# A helical minibinder against a bacterial DUF3127 domain-containing protein

The binder covers a surface of strands and connecting loops on its target, a bacterial DUF3127 domain-containing protein. Aromatic rings lie among charged side chains here, offering both nonpolar packing and salt bridges.

Target sequence: MEVSGKVKKVFETQTFDSGFRKRELIVTTEEQYPQHISIEFLQDKVDLLNDIIEGAAVKVSINLRGREWTNPEGVTRYFNSIVGWRLEKMDGQSASAPADMPSVPPVDMSSDSKGEDFDDLPF

Starting binder: DEYMIFYWADKMAKVDPDYGVYFFIDEIGRAARSDRELYRLYRLGLRMFERYGPRAKRLLRREFRELLRRR

Co-folded model of the target and the binder:
């Protein structure tokens, strides 16, 4: 199962005294109504985010995890988690070239035509 | 895996600290194979729950005492 989009934020690794580590990634999907998806990387997988910067186009392989838990008063709640285990940079270097994009507003074509049916260039 | 206890306990505590505490105590009670391991996990829990305030830590201590009483 995969989530694709642009990196919105990379949080710092959170480390617990137990030795548990996690790191959160926010990916904004590229669809008509963008979704901001929080993905957690656990333990050694936190290192997959070391080179990831905001604006990068990524494809993230995820597992959905969920747990129910009932408290002593008999109230049951459900908790969901999106866990990342693999990350691929798409287009190679979009995040490393923000400085050059200013002049050519993709205005002319690409681009935002509704009905998108052609070559969006990753610039 | 042992880290999943801490992962879920913290995730639940962010929604409701009491849920995190109840879950944590229940899980370490099932997971520990010895009293030594149980106390080790409990001490790590005390450190994790510091971020949720003194009330959460008091609840954790209370629930741990109850767990010991039932064993």
């Amino acid at each position: 199962m995969e989530v694709s989009g642009k990196v919105k934020k990379v949080f710092e690794t959170q480390t617990f005294d137990s030795g548990f580590r996690k790191r959160e990634l926010i990916v904004t999907t590229e669809e008509q109504y963008p979704q901001h998806i929080s993905i957690e990387f656990l333990q050694d997988k936190v290192d997959l985010l070391n080179d990831i910067i905001e604006g990068a186009a990524v494809k993230v392989s995820i597992n959905l995890r969920g747990r129910e838990w009932t408290n002593p008063e008999g109230v049951t709640r459900y908790f969901n988690s999106i866990v990342g285990w693999r990350l691929e940079k798409m287009d190679g270097q979009s995040a490393s070239a923000p400085a050059d994009m200013p002049s050519v507003p993709p205005v002319d074509m690409s681009s935002d035509s509704k009905g998108e049916d052609f070559d969006d260039l990753p610039f | 895996d042992e880290y999943m206890i801490f992962y879920w306990a913290d995730k639940m505590a962010k929604v409701d600290p009491d849920y995190g505490v109840y879950f944590f105590i229940d899980e370490i009670g099932r997971a520990a194979r010895s009293d030594r391991e149980l106390y080790r996990l409990y001490r790590l829990g005390l450190r994790m729950f510091e971020r949720y305030g003194p009330r959460a830590k008091r609840l954790l201590r209370r629930e741990f005492r109850e767990l010991l009483r039932r064993r």

The binder's first helix crosses target Phe20, Lys22, Glu40 and Phe79. Its second meets target Arg67 and Trp69, and its third meets target Phe16, Asp17 and Ser18. All structures and changes in binding are predicted, not measured. Each trial makes substitutions in the best binder so far, called the parent sequence.

## Trial 1

We score phenylalanine in place of both Tyr19 and Tyr42, and arginine in place of Glu63. Predicted verdict: neutral. Position 19 trades a hydrogen bond to target Asn71 for packing against target Phe79, perhaps an even exchange. The other two positions make little or no contact, and the parent sequence stays.

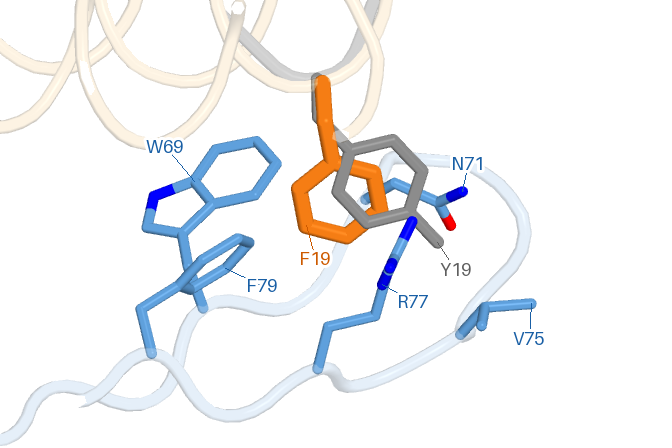
Phenylalanine (orange) in place of Tyr19 (gray), with target Trp69, Asn71, Arg77 and Phe79 (blue). In every panel, a dashed line is a polar contact in that particular model; the description keeps to bonds found in a majority of the models.

## Trial 2

With asparagine in place of Phe6, isoleucine in place of Met12 and serine in place of Tyr22, predicted binding gets worse. Asn6 hydrogen-bonds to target Ser18, but Ile12 loses target Arg67 and Trp69, while Ser22 loses target Pro72 and only grazes Trp69. Thinner packing is a plausible cause.

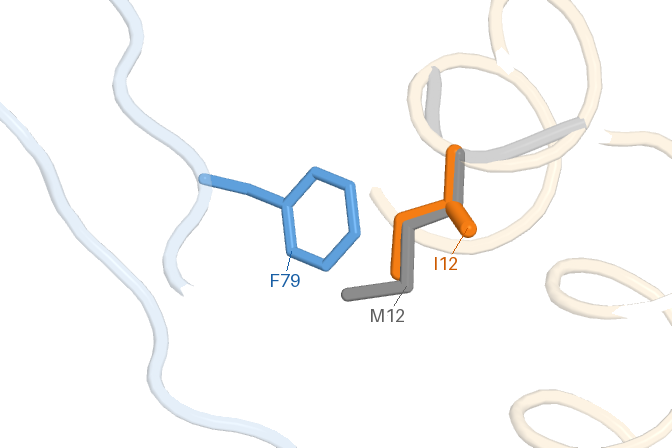
Isoleucine in place of Met12, with target Phe79.

## Trial 3

In the presence of leucine in place of Phe6 and tyrosine in place of Phe23, modelled binding appears diminished. Originally, Phe6 touches target Ser18, and Phe23 lies against target Arg67 and Trp69. The variant cannot be placed reliably, so its contacts offer no explanation.

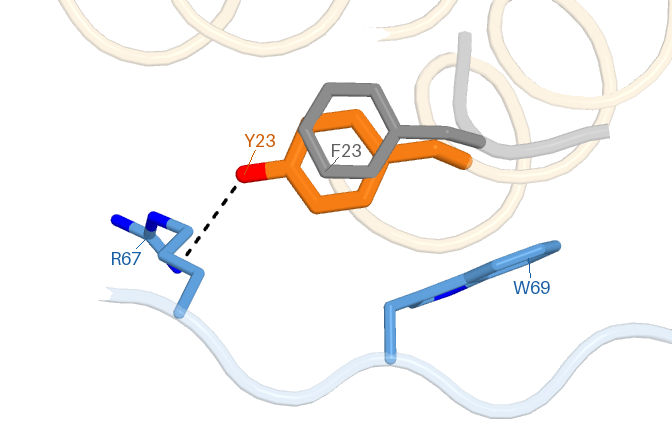
Tyrosine in place of Phe23, with target Arg67 and Trp69.

## Trial 4

We score arginine in place of Met12, glutamine in place of Glu27 and tyrosine in place of Arg51. Predicted verdict: a large loss. No dependable complex emerges. Binder Met12 and Glu27 normally meet target Arg67, so adding a positive charge while removing a negative one may repel it.

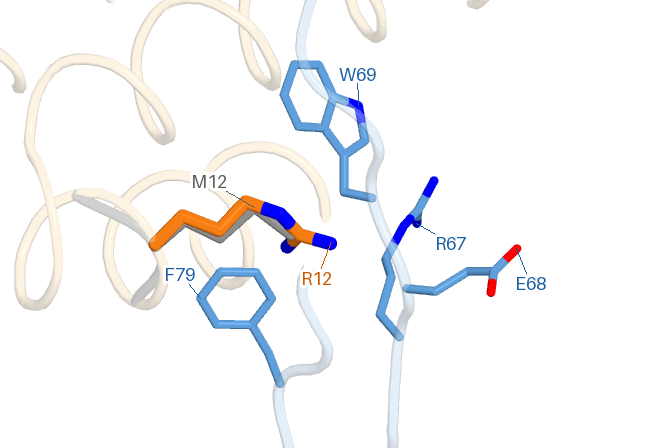
Arginine in place of Met12, overlaid on the parent complex, with target Arg67, Trp69 and Phe79.

## Trial 5

With lysine in place of Leu44, aspartate in place of Arg47 and lysine in place of Arg51, predicted binding gets much worse. The new arrangement is uncertain, but binder Arg47 had formed a salt bridge with target Asp17, which another aspartate would probably repel.

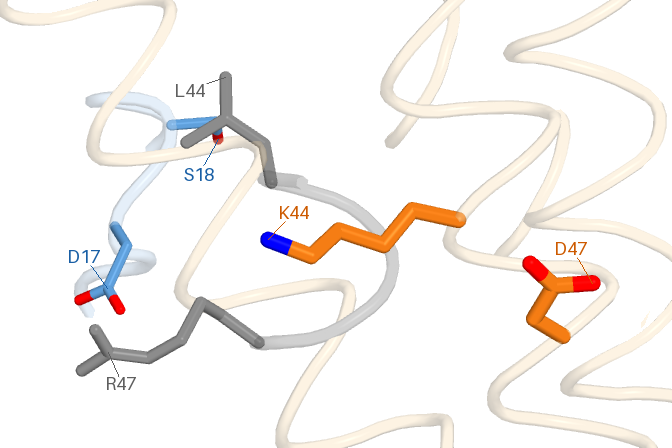
Lysine in place of Leu44 and aspartate in place of Arg47, overlaid on the parent complex, with target Asp17 and Ser18.

## Trial 6

Given glutamate in place of Met12, modelled binding appears diminished. The side chain keeps target Phe79 but loses target Arg67 and Trp69. This lone substitution suggests that a charge is poorly suited to this aromatic patch.

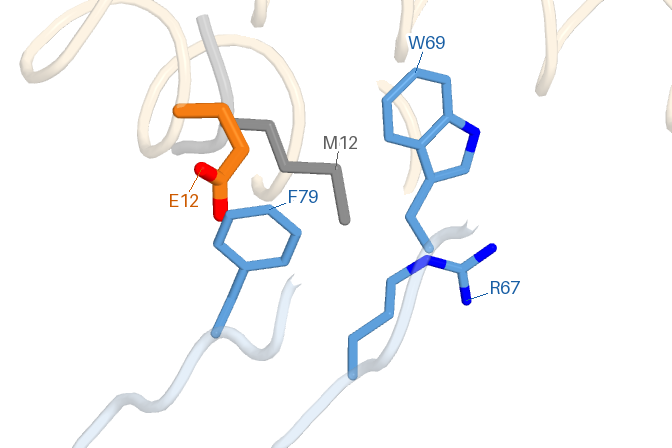
Glutamate in place of Met12, with target Arg67, Trp69 and Phe79.

## Trial 7

We score proline in place of Asp10, phenylalanine in place of Tyr22 and histidine in place of Phe23. Predicted verdict: a loss. Both new rings keep their partners, whereas position 10 gives up target Phe16 and the salt bridge to target Lys22. Proline may also distort the first helix.

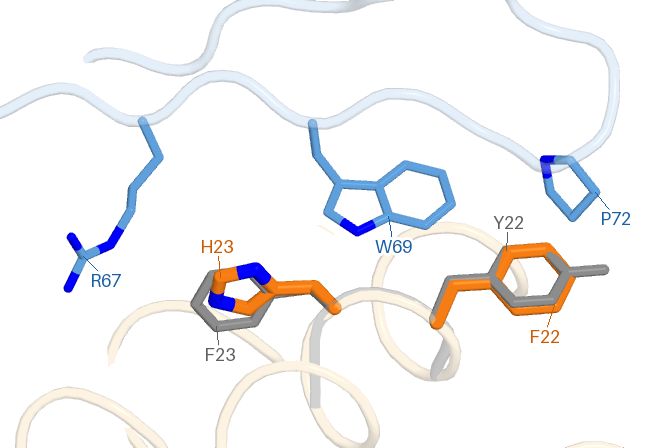
Phenylalanine in place of Tyr22 and histidine in place of Phe23, with target Arg67, Trp69 and Pro72.

## Trial 8

Now, when it comes to leucine in place of Phe6 alone, predicted binding gets worse. Leucine scarcely reaches target Ser18, where the ring had rested. This substitution could therefore account for some or all of the loss in trial 3.

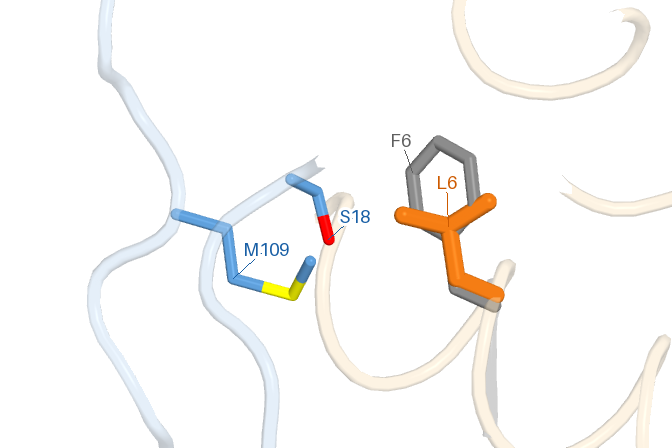
Leucine in place of Phe6, with target Ser18 and Met109.

## Trial 9

With phenylalanine in place of both Tyr19 and Tyr52, modelled binding appears enhanced, and this becomes the parent sequence. Phe19 again exchanges the bond to target Asn71 for contact with target Phe79, while position 52 has no lasting target contact. The contacts do not explain why this outperforms trial 1.

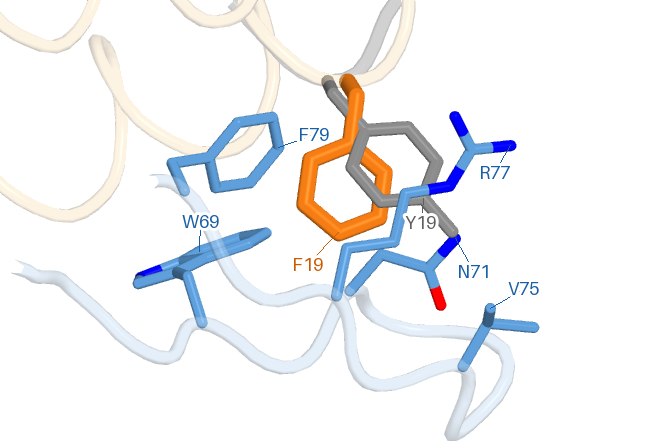
Phenylalanine in place of Tyr19, with target Trp69, Asn71, Arg77 and Phe79.

## Trial 10

We score glutamine in place of both Phe6 and Leu44, and isoleucine in place of Asp26. Predicted verdict: neutral. Gln6 hydrogen-bonds to target Ser18 and touches target Phe16, perhaps compensating for the missing ring. Ile26 adds target Pro72, and Gln44 keeps leucine's partners. The parent sequence stays.

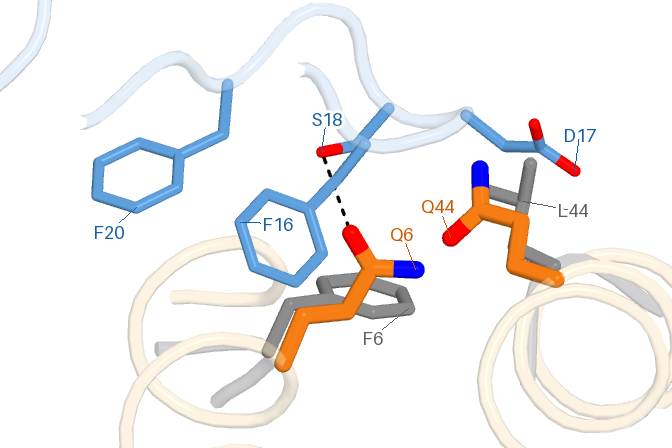
Glutamine in place of Phe6 and Leu44, with target Phe16, Asp17 and Ser18.

## Trial 11

With tyrosine in place of Lys11 and glutamine in place of both Glu27 and Arg47, predicted binding gets much worse. Salt bridges to target Glu40, Arg67 and Asp17 give way to packing and hydrogen bonds. Neutral partners seem to serve these charges poorly, though no single bridge is tested alone.

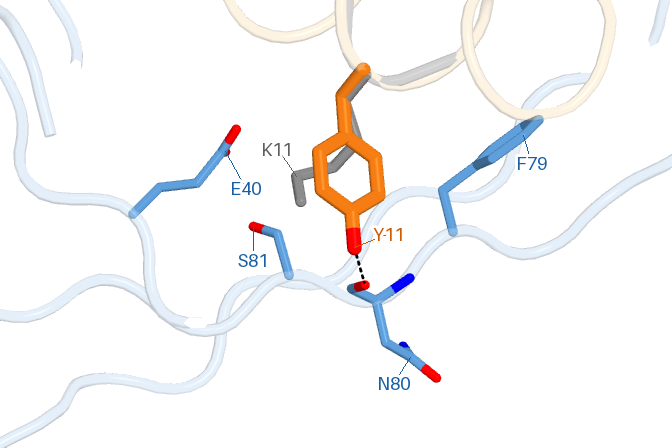
Tyrosine in place of Lys11, with target Glu40, Phe79, Asn80 and Ser81.

## Trial 12

Given asparagine in place of Tyr3, modelled binding appears enhanced, and the substitution is carried forward. The smaller residue keeps target Phe20 and releases target Gln43. The binder shifts, bringing its Lys11 against target Ser81 and its Tyr39 against target Phe123. Less bulk may let it settle better.

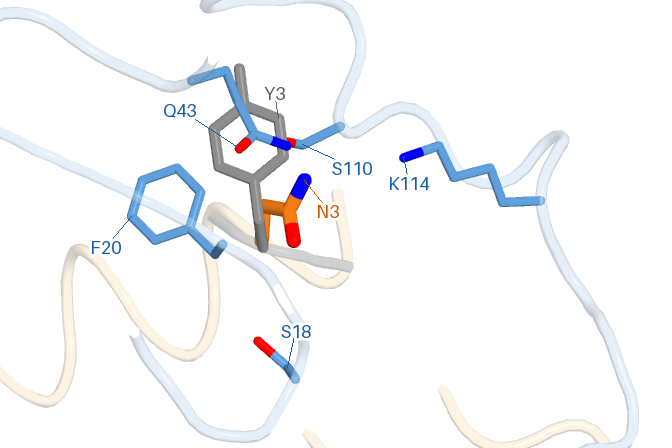
Asparagine in place of Tyr3, with target Phe20 and Gln43.

## Trial 13

We score phenylalanine in place of Met4 and arginine in place of Leu44. Predicted verdict: a large loss. Position 4 leaves target Phe20 for target Arg67 and Phe123, and position 44 loses target Ser18. As the binder moves, its Tyr7 loses packing against target Leu42 and Ser81, suggesting an unseated first helix.

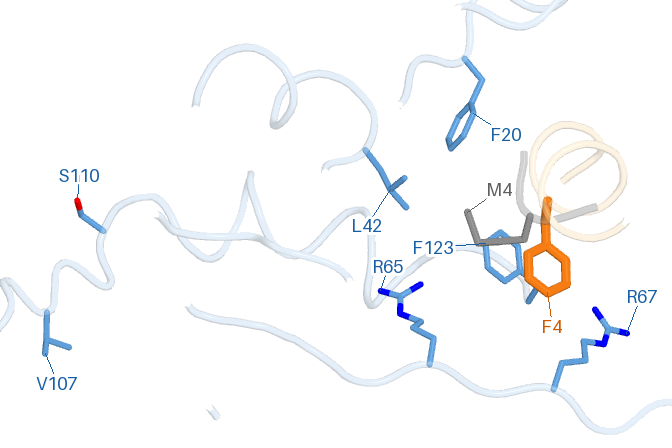
Phenylalanine in place of Met4, with target Phe20, Arg67 and Phe123.

## Trial 14

With phenylalanine in place of Met4 and aspartate in place of Val15, predicted binding gets worse, despite a new salt bridge from Asp15 to target Arg77. Phe4 again leaves target Phe20, now for target Pro122 and Phe123, and the binder shifts. A rigid ring may fit less well than flexible methionine.

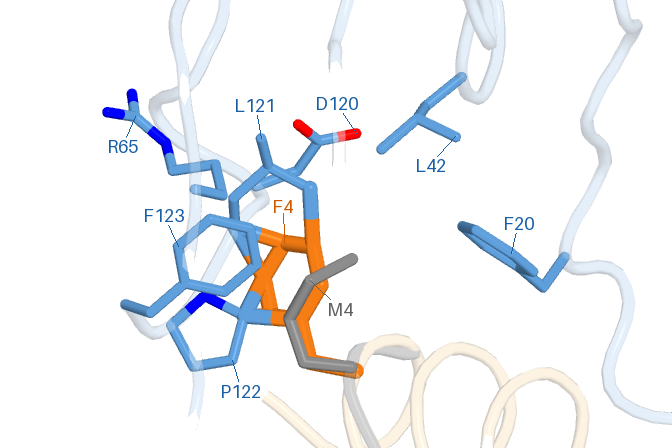
Phenylalanine in place of Met4, with target Phe20, Pro122 and Phe123.

## Trial 15

Given histidine in place of Asp10 and asparagine in place of Arg36, modelled binding appears diminished. Position 36 has no stable target contact either way. His10 keeps target Phe16 but lacks the salt bridge to target Lys22, which, as in trial 7, suggests that the acid matters.

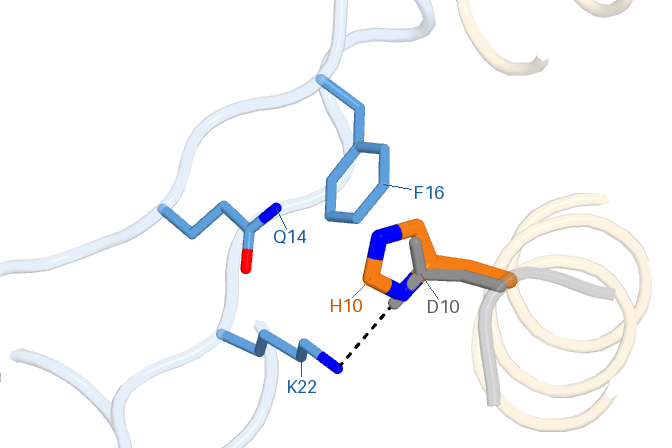
Histidine in place of Asp10, with target Gln14, Phe16 and Lys22.

## Trial 16

We score aspartate in place of Glu2, tryptophan in place of Phe23 and phenylalanine in place of Arg43. Predicted verdict: a large loss. Only position 23 consistently touches the target, still at Arg67 and Trp69. The binder shifts and its Tyr22 loses target Pro72, possibly because the larger ring crowds the site.

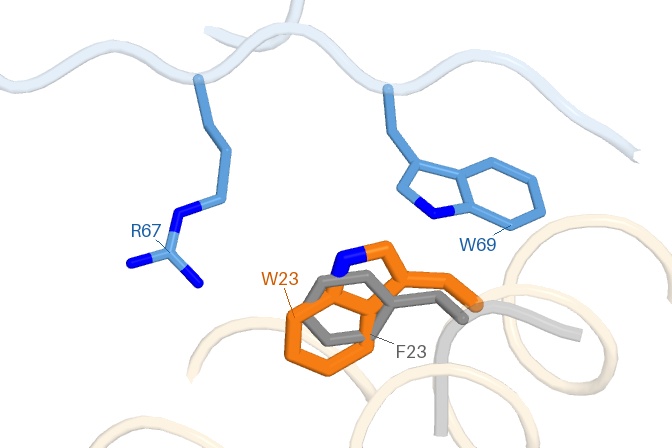
Tryptophan in place of Phe23, with target Arg67 and Trp69.

## Trial 17

With tyrosine in place of both Asn3 and Phe23, predicted binding gets much worse. Tyr3 adds target Leu42 and Gln43, and Tyr23 hydrogen-bonds to target Arg67, so the contacts do not explain the decline. Undoing trial 12 probably contributes.

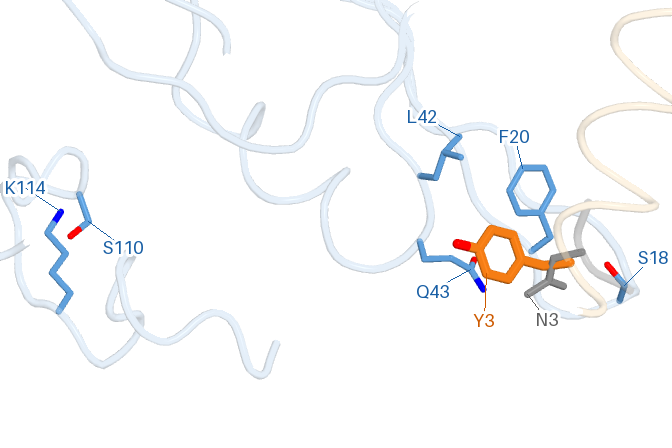
Tyrosine in place of Asn3, with target Phe20, Leu42 and Gln43.

## Trial 18

Given serine in place of Asp1, tyrosine in place of Asp26 and glutamate in place of Arg30, modelled binding appears enhanced, and all three are kept. Ser1 gains a hydrogen bond to the backbone of target Asp119, and binder Asn3 gains one to target Asp120. Position 26 stays against target Trp69, and position 30 still lacks a steady partner. Removing Asp1's charge may let the target's acidic tail approach, but the credit cannot be separated.

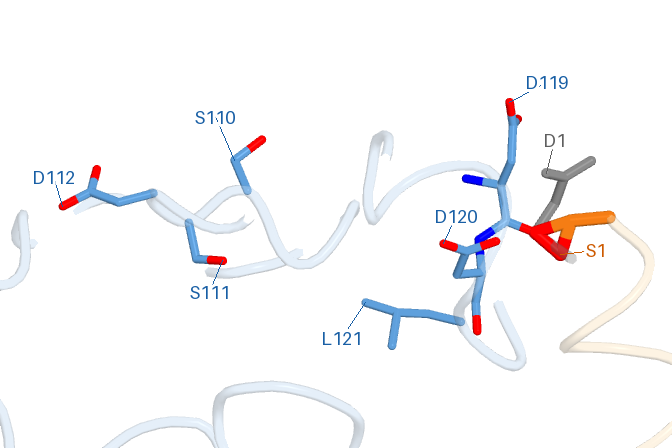
Serine in place of Asp1, with target Asp119, Asp120 and Leu121.

## What this target wants

The best design comes from trial 18 and is predicted to bind far better than the start. It carries Ser1, Asn3, Phe19, Tyr26, Glu30 and Phe52.

Final binder: SENMIFYWADKMAKVDPDFGVYFFIYEIGEAARSDRELYRLYRLGLRMFERFGPRAKRLLRREFRELLRRR

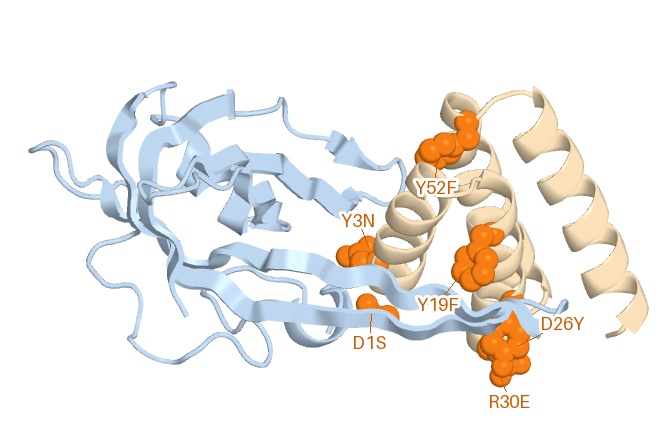
The final complex, with the target pale blue, the binder pale orange and substituted side chains as orange spheres.

The predictions favor aromatic and nonpolar packing. Binder Met12, Val15, Phe19, Tyr22 and Phe23 cover the patch around target Trp69 and Phe79, while binder Tyr7 and Trp8, never varied, lie across the strands. They also favor matched charges, with binder Asp10, Lys11, Glu27 and Arg47 facing target Lys22, Glu40, Arg67 and Asp17, respectively. Small, neutral, polar residues appear to suit binder positions 1 and 3, near the acidic tail.

The clearest things to avoid in the binder are glutamate at 12, leucine at 6 and tyrosine at 3. On the weaker evidence of combined substitutions, the predictions also disfavor removing the salt bridges, placing phenylalanine at 4 or enlarging Phe23.